Researcher: The target is the chloroplastic phosphatase IMPL1 from Arabidopsis thaliana.

Target sequence: VLSEVSDQTRYPRIGAKTTGTISPAHLLEVVELAAKTGAEVVMEAVNKPRNITYKGLSDLVTDTDKASEAAILEVVKKNFSDHLILGEEGGIIGDSSSDYLWCIDPLDGTTNFAHGYPSFAVSVGVLYRGNPAAASVVEFVGGPMCWNTRTFSATAGGGALCNGQKIHVSKTDAVERALLITGFGYEHDDAWSTNMELFKEFTDVSRGVRRLGAAAVDMCHVALGIAESYWEYRLKPWDMAAGVLIVEEAGGAVTRMDGGKFSVFDRSVLVSNGVLHPKLLERIAPATENLKSKGIDFSLWFKPEDYHTEL

Starting minibinder: SPELKEKAEELQEQAWELMERAYWLDWEGDYEEALELYKEAIELLLQALRLETDPFERRYIERRIEIYMQSAERLKELIEEEAEQ

This is the structural model for those sequences.
């Protein structure tokens, strides 16, 4: 039997097996509250006049990011005073005994936010012993004169939602009919060059590859079924923690770009509608292996020393 | 007022307990019961909102109401669809 159904295309789950001592309902509500609270700060900022000076715009971006983060952390601390926060340098903030680690991006897509380009979000994920347990992303859509939001959420084993409605990845089964998404970092290193070649190759064989500029949003679009895949090298935990769970709970697949089992602490990710995952890896995995032969390792690169994991 | 803040916190905790039960009823497909519990939870949050004076805390309660209302609306649609079958 076999298991041909099972499993020729399935990948190991990346979400937590349990939400621990906090029920799925409770953890889910708090991640949504946290993300929505941060998003209200961002919404107030997008409705302010764009400043006529460069300093004014830079201050708006910086102030918004900090205010969103503070608002999110206030919700987390109000509900879970002993939970840990992953800091920007990869260290742990808070009581080191907790199994819960929050990975927060208070403004994903800051360049898009600064331009008023409608692809940015607030992304909140919480890990239980190193694996995503609950997630919420509040996406900004519409653009100037028409700003709106929609809220994605998931808990491990509970499925994925958008604005309270169940969502599922697409059923597209051929790369030539797929809409793909990727991103690029600032450094023009070997990983960047490799991804430029992947971008070129996939442009030739698919319906197109988008470079939209907000990782959490890109993953939510895969979960919603309006795009088939997203990949990127060199992301950080807060870029990925929420989106990967939302994709998995929408029925999608999540791996490293070499096809290995994904961890939030890795520096590469491939998410897809699942059906296409092996076909995408046919091109992506060899390119990633070539980077590894040059000494570039993406595995467990960002795992904090003093946070207990089951990884 | 400390007394009013304590009462508002108690109402919010009671709403939390109802939401917990409603979540699992929803999961099990018991939509009518889940919907009734979400409605009760929302009523408790509205009572807490009437007692709370701090703008930040008031907005926190309002966000919880909004979340529960989305769940209630989804459940209402599911119940109507089943009745049409």
């Amino acid at each position: 039997v076999l298991s041909e159904v099972s499993d020729q295309t399935r990948y190991p789950r990346i979400g937590a097996k349990t939400t621990g001592t906090i029920s799925p309902a409770h953890l889910l509500e708090v991640v949504e509250l946290a993300a929505k609270t941060g998003a209200e700060v961002v919404m107030e900022a997008v409705n302010k006049p764009r400043n006529i000076t460069y300093k004014g715009l830079s201050d708006l971006v910086t102030d918004t990011d900090k205010a969103s983060e503070a608002a999110i952390l206030e919700v987390v601390k109000k509900n879970f005073s002993d939970h840990l926060i992953l800091g920007e340098e990869g260290g742990i903030i808070g009581d080191s005994s907790s199994d819960y680690l929050w990975c927060i991006d208070p403004l994903d897509g800051t360049t898009n936010f600064a331009h008023g380009y409608p692809s940015f979000a607030v992304s909140v994920g919480v890990l239980y012993r190193g694996n995503p347990a609950a997630a919420s992303v509040v996406e900004f859509v519409g653009g100037p004169m028409c700003w709106n939001t929609r809220t994605f959420s998931a808990t491990a084993g509970g499925g994925a939602l958008c604005n309270g409605q169940k969502i599922h990845v697409s059923k597209t089964d051929a790369v030539e009919r797929a809409l793909l998404i990727t991103g690029f970092g600032y450094e023009h290193d070997d990983a960047w060059s490799t991804n430029m070649e992947l971008f070129k190759e996939f442009t030739d064989v698919s319906r197109g590859v988008r470079r939209l500029g907000a990782a959490a949003v890109d993953m939510c679009h895969v979960a919603l079924g309006i795009a088939e895949s997203y990949w990127e090298y060199r992301l950080k935990p807060w870029d990925m923690a929420a989106g990967v769970l939302i994709v998995e709970e929408a029925g999608g697949a999540v791996t490293r770009m070499d096809g290995g089992k994904f961890s939030v602490f890795d520096r590469s990710v491939l998410v897809s509608n699942g059906v296409l995952h092996p076909k995408l890896l046919e091109r992506i995995a060899p390119a990633t292996e070539n980077l590894k032969s040059k000494g570039i390792d993406f595995s467990l690169w960002f795992k904090p020393e003093d946070y207990h994991t089951e990884l | 007022s400390p007394e009013l803040k304590e009462k508002a916190e108690e109402l919010q905790e009671q709403a939390w307990e109802l939401m917990e039960r409603a979540y699992w009823l929803d999961w099990e497909g018991d939509y009518e019961e889940a919907l009734e519990l979400y409605k009760e939870a929302i009523e408790l949050l509205l009572q807490a909102l009437r007692l709370e004076t701090d703008p930040f805390e008031r907005r926190y309660i309002e966000r919880r109401i909004e979340i529960y209302m989305q769940s209630a609306e989804r459940l209402k649609e599911l119940i109507e669809e089943e009745a049409e079958q």

Modeller: All structures and outcomes here are computed predictions, not measurements.

Researcher: The first mutant has isoleucine in place of Arg64, which sits on binder helix 3, forms a salt bridge with target Glu29 and rests against Leu33. True or false: the edit weakens predicted binding.

Modeller: True, it becomes far weaker. No reliable pose emerges, so the new contacts are unknown. Losing the charge pair with Glu29 is a plausible cause. The starting design remains the template.

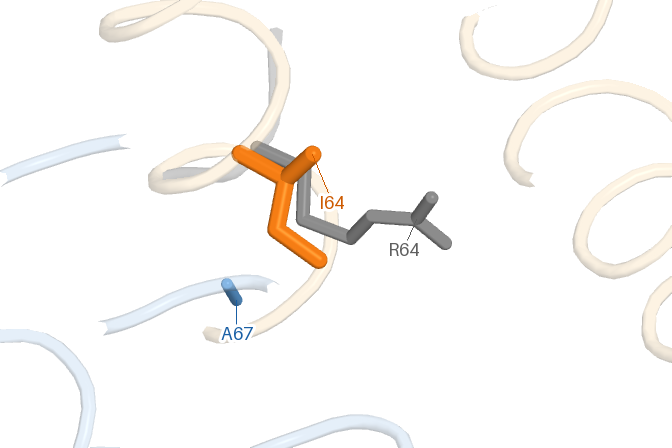
Isoleucine in place of Arg64 near target Ala67, with the old binder overlaid on the new pose, the old side chain gray, the new one orange and target residues blue. The close-ups each come from a single predicted structure, whose polar contacts are dashed; the discussion ignores those that don't recur across predictions.

Researcher: On the same helix, Arg59 lies against target Glu40 and pairs with its charge. Does the mutant with serine in place of Arg59 hold on more tightly?

Modeller: Seemingly not; its predicted grip loosens greatly, so Arg59 stays. The binder cannot be placed with confidence, but a short, neutral serine presumably cannot make up for the salt bridge.

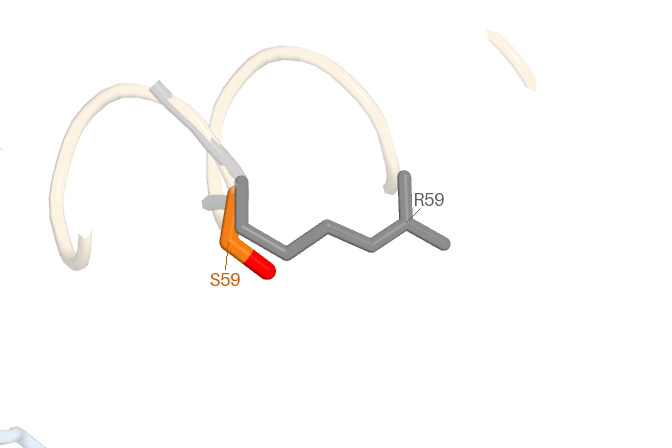
Serine in place of Arg59, with the old binder overlaid on the new pose.

Researcher: Tyr68, also on helix 3, touches target Glu29 and hydrogen-bonds to it. Is arginine in place of Tyr68 an upgrade?

Modeller: No, a large predicted downgrade, and it is dropped. Arginine does form a salt bridge with Glu29, but binder Trp27 moves from target Gly158 to Leu2, and binder Gln70 leaves target Asn163. The ring may help seat the binder in a way another charge cannot.

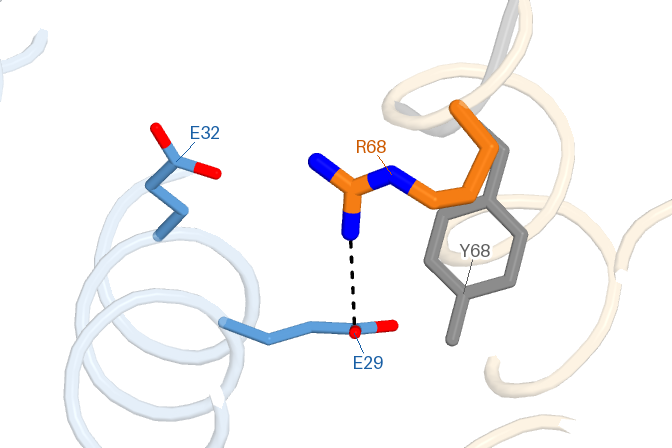
Arginine in place of Tyr68, with target Glu29 and Glu32.

Researcher: With asparagine in place of Arg59, the partner of target Glu40, does the binder attach better?

Modeller: No, it is predicted to attach far less well, again without a dependable pose. Two neutral polar replacements fare badly, suggesting that Glu40 calls for arginine's charge, its reach or both. The template is unchanged.

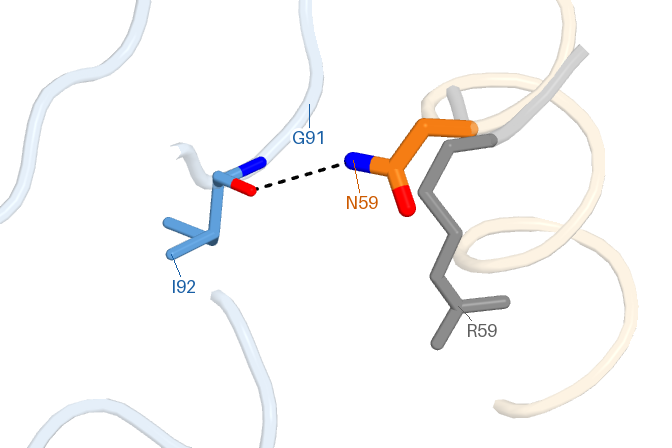
Asparagine in place of Arg59 near target Gly91 and Ile92, with the old binder overlaid on the new pose.

Researcher: Phe56 on helix 3 leans on target Glu74. If we put methionine in place of Phe56, do we lose affinity?

Modeller: No, predicted affinity is about the same, and the edit is not adopted. Methionine only grazes Glu74, while binder Trp27 picks up target Gly157. The phenylalanine contact may contribute little.

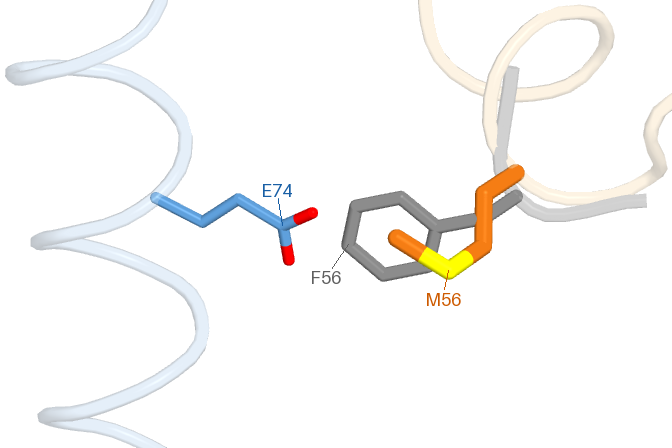
Methionine in place of Phe56, with target Glu74.

Researcher: How would binding shift with tryptophan in place of Phe56, at that same Glu74 contact?

Modeller: It is predicted to strengthen. Tryptophan lies against both Glu74 and Lys78 on a target helix and hydrogen-bonds to Glu74. Its broader ring and its NH donor, which phenylalanine and methionine lack, probably explain the gain. Trp56 joins the template.

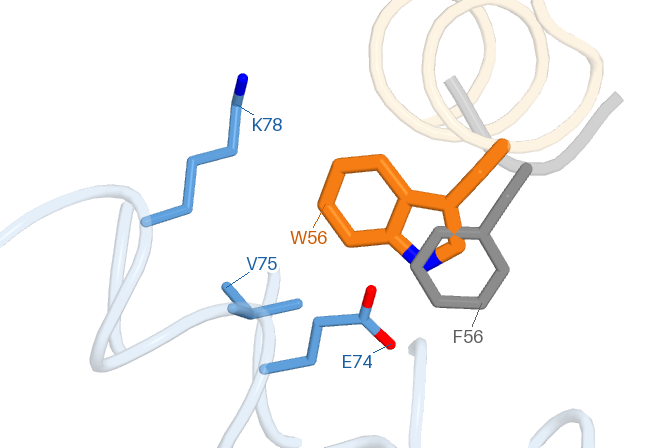
Tryptophan in place of Phe56, with target Glu74, Val75 and Lys78.

Researcher: The binder's own Arg74, on helix 3, sits near another positive charge, target Lys166. True or false: glutamate in place of Arg74 weakens predicted binding.

Modeller: True, and greatly, so Arg74 stays. Reversing the charge might seem to relieve a repulsion, but there is no trustworthy pose, and the known contacts do not explain the loss.

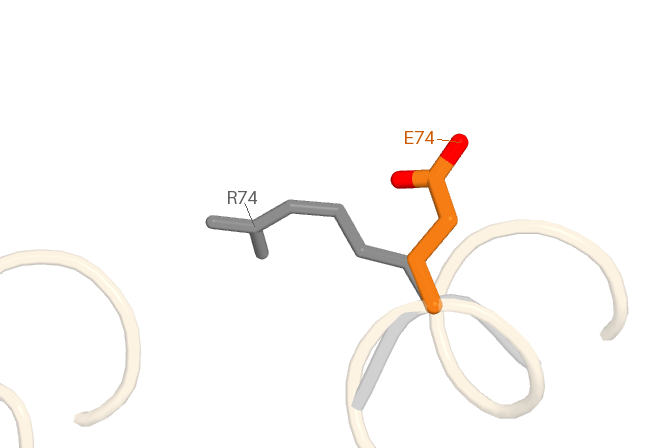
Glutamate in place of Arg74, with the old binder overlaid on the new pose.

Researcher: On binder helix 1, Trp27 now just brushes target Gly157 and Gly158. Does the mutant with alanine in place of Trp27 hold on more tightly?

Modeller: Seemingly not; its modelled grip stays similar. Alanine makes no lasting contact, while binder Glu77 gains a hydrogen bond to target Gln165. The large ring appears dispensable, though the template stays as it is.

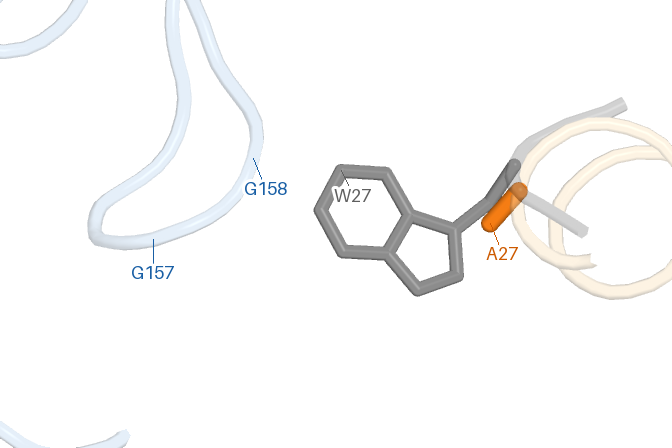
Alanine in place of Trp27, with target Gly157 and Gly158.

Researcher: Is arginine in place of Trp27, beside those same glycines, an upgrade?

Modeller: Yes, a predicted upgrade, and Arg27 enters the template. It only skims target Gly158, and binder Trp16 loses its contact with target Glu29, so the contacts offer no clear reason for the gain.

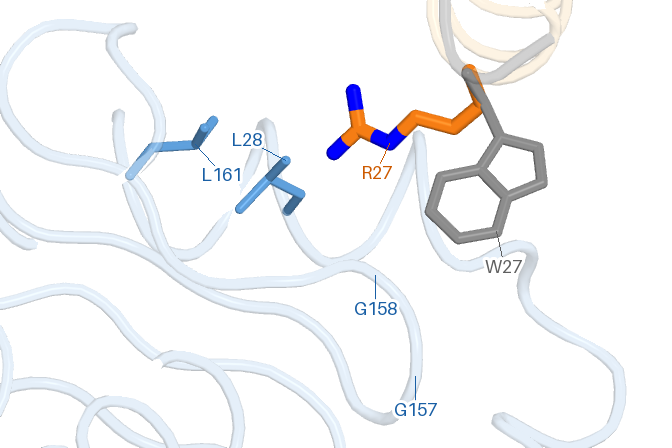
Arginine in place of Trp27, with target Leu28, Gly157, Gly158 and Leu161.

Researcher: Binder Arg64 still pairs with target Glu29 and touches Leu33. With methionine in place of Arg64, does the binder attach better?

Modeller: No, it is expected to attach less well, so arginine stays. Methionine keeps the Leu33 contact but loses the salt bridge. Binder Arg59 and Tyr60 gain packing against target Glu40 and Val75 respectively, while binder Tyr23 loses its hydrogen bond to target Thr155. Together with isoleucine, this suggests that hydrophobic contact cannot replace the charge here.

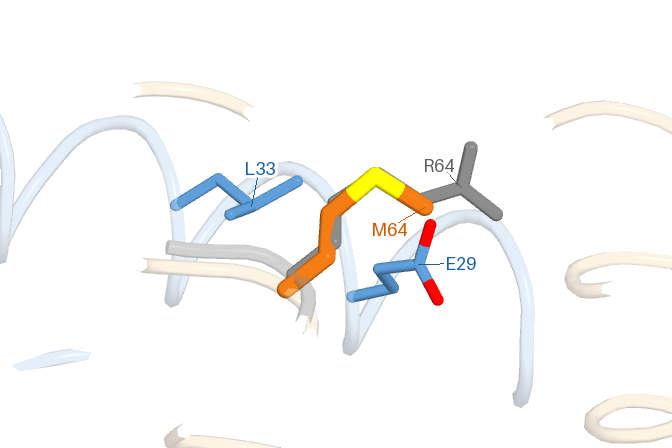
Methionine in place of Arg64, with target Glu29 and Leu33.

Researcher: Trp16 on helix 1 rests against target His26. If we put lysine in place of Trp16, do we lose affinity?

Modeller: No, computed affinity is roughly kept, but the edit is not carried forward. Lysine also touches His26, so a ring seems unnecessary there. Binder Glu20 gains contact with target Ala25, and binder Glu66 no longer sits near the like charge of target Glu40.

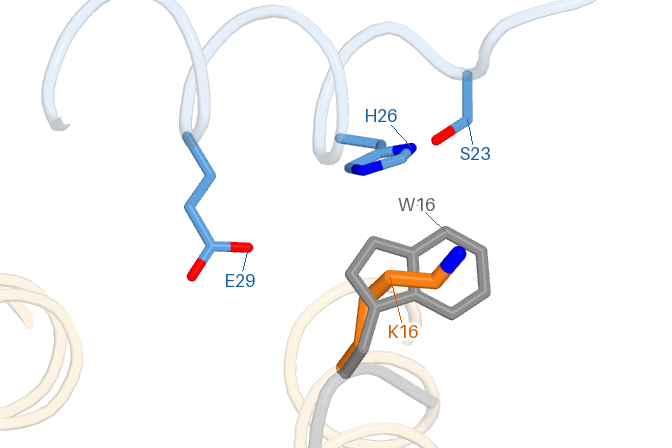
Lysine in place of Trp16, with target Ser23, His26 and Glu29.

Researcher: How would binding shift with arginine in place of Trp16, against that histidine?

Modeller: It is predicted to strengthen, and the template takes Arg16. The His26 contact persists, with the same changes at binder Glu20 and Glu66 as for lysine. Neither those contacts nor charge alone separates the two; perhaps arginine's flat guanidinium group suits the histidine ring better.

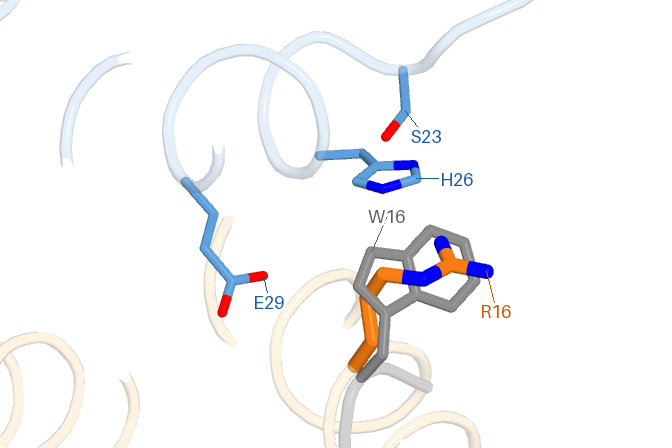
Arginine in place of Trp16, with target Ser23, His26 and Glu29.

Researcher: Ser71 on helix 3 has no consistent contact with the target. True or false: arginine in place of Ser71 weakens predicted binding.

Modeller: False, it becomes slightly stronger in the prediction. The longer side chain reaches target Glu32 and forms a salt bridge. Binder Arg27 loses a hydrogen bond to the backbone of target Gly158, which may offset some of the benefit. Arg71 goes into the template.

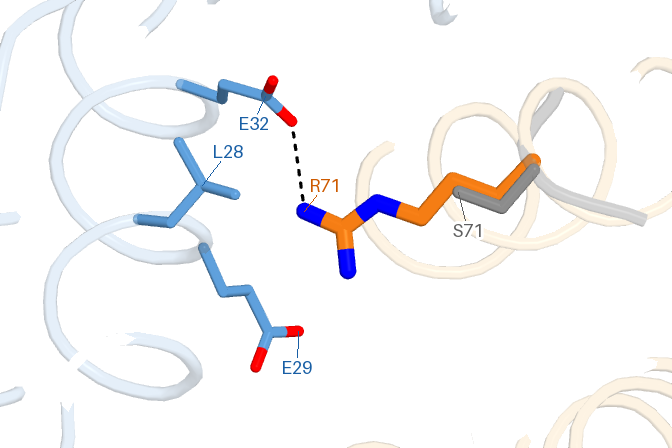
Arginine in place of Ser71, with target Leu28, Glu29 and Glu32.

Researcher: Does the mutant with tyrosine in place of Arg71, now paired with target Glu32, hold on more tightly?

Modeller: Seemingly yes, by a slight predicted margin, and Tyr71 is kept. It hydrogen-bonds to Glu32 and nestles against that residue, Leu161 and Gly164. Binder Arg27 also switches its hydrogen bond from the backbone of target Gly157 to that of Gly158. The wider packing probably repays the lost salt bridge.

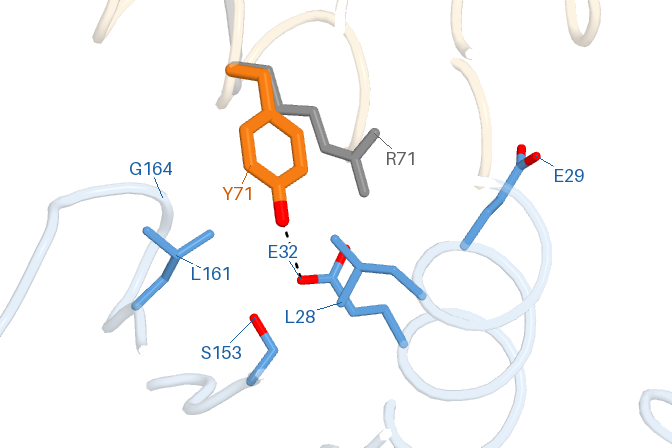
Tyrosine in place of Arg71, with target residues including Glu32, Leu161 and Gly164.

Researcher: Which design comes out best, and what does this target want from a binder?

Modeller: The best carries Arg16, Arg27, Trp56 and Tyr71, and is predicted to bind far better than the start, with a confidently modelled interface.

Final sequence: SPELKEKAEELQEQARELMERAYWLDREGDYEEALELYKEAIELLLQALRLETDPWERRYIERRIEIYMQYAERLKELIEEEAEQ

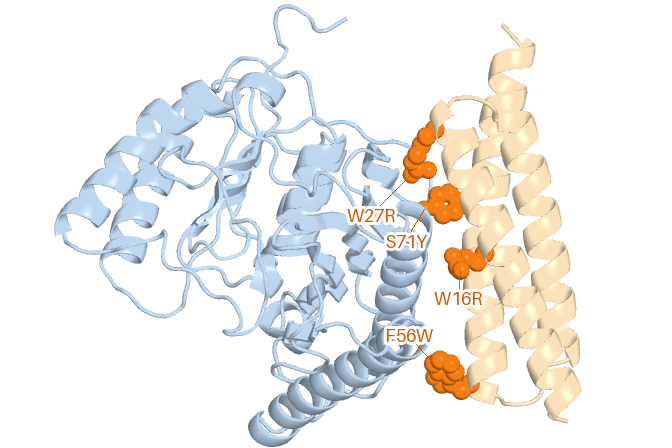
The whole final complex, with the target pale blue, the binder pale orange and side chains that differ from the start as orange spheres.

Modeller: The predictions favor long positive side chains on binder helix 3 facing the target's glutamates: Arg59 at Glu40 and Arg64 at Glu29. They also favor aromatic residues that can hydrogen-bond: Trp56 at target Glu74, Tyr68 at Glu29 and, narrowly over arginine, Tyr71 at Glu32. On helix 1, they prefer arginine to tryptophan at positions 16 and 27, for less certain reasons. Binder Tyr23, Tyr60, Arg63 and Ile67 also line the interface, though no edit tests them.

They disfavor small neutral residues at binder position 59, hydrophobic replacements at 64, arginine at 68 and glutamate at 74. As those last two suggest, an opposite charge nearby on the target is not enough to make an edit favorable.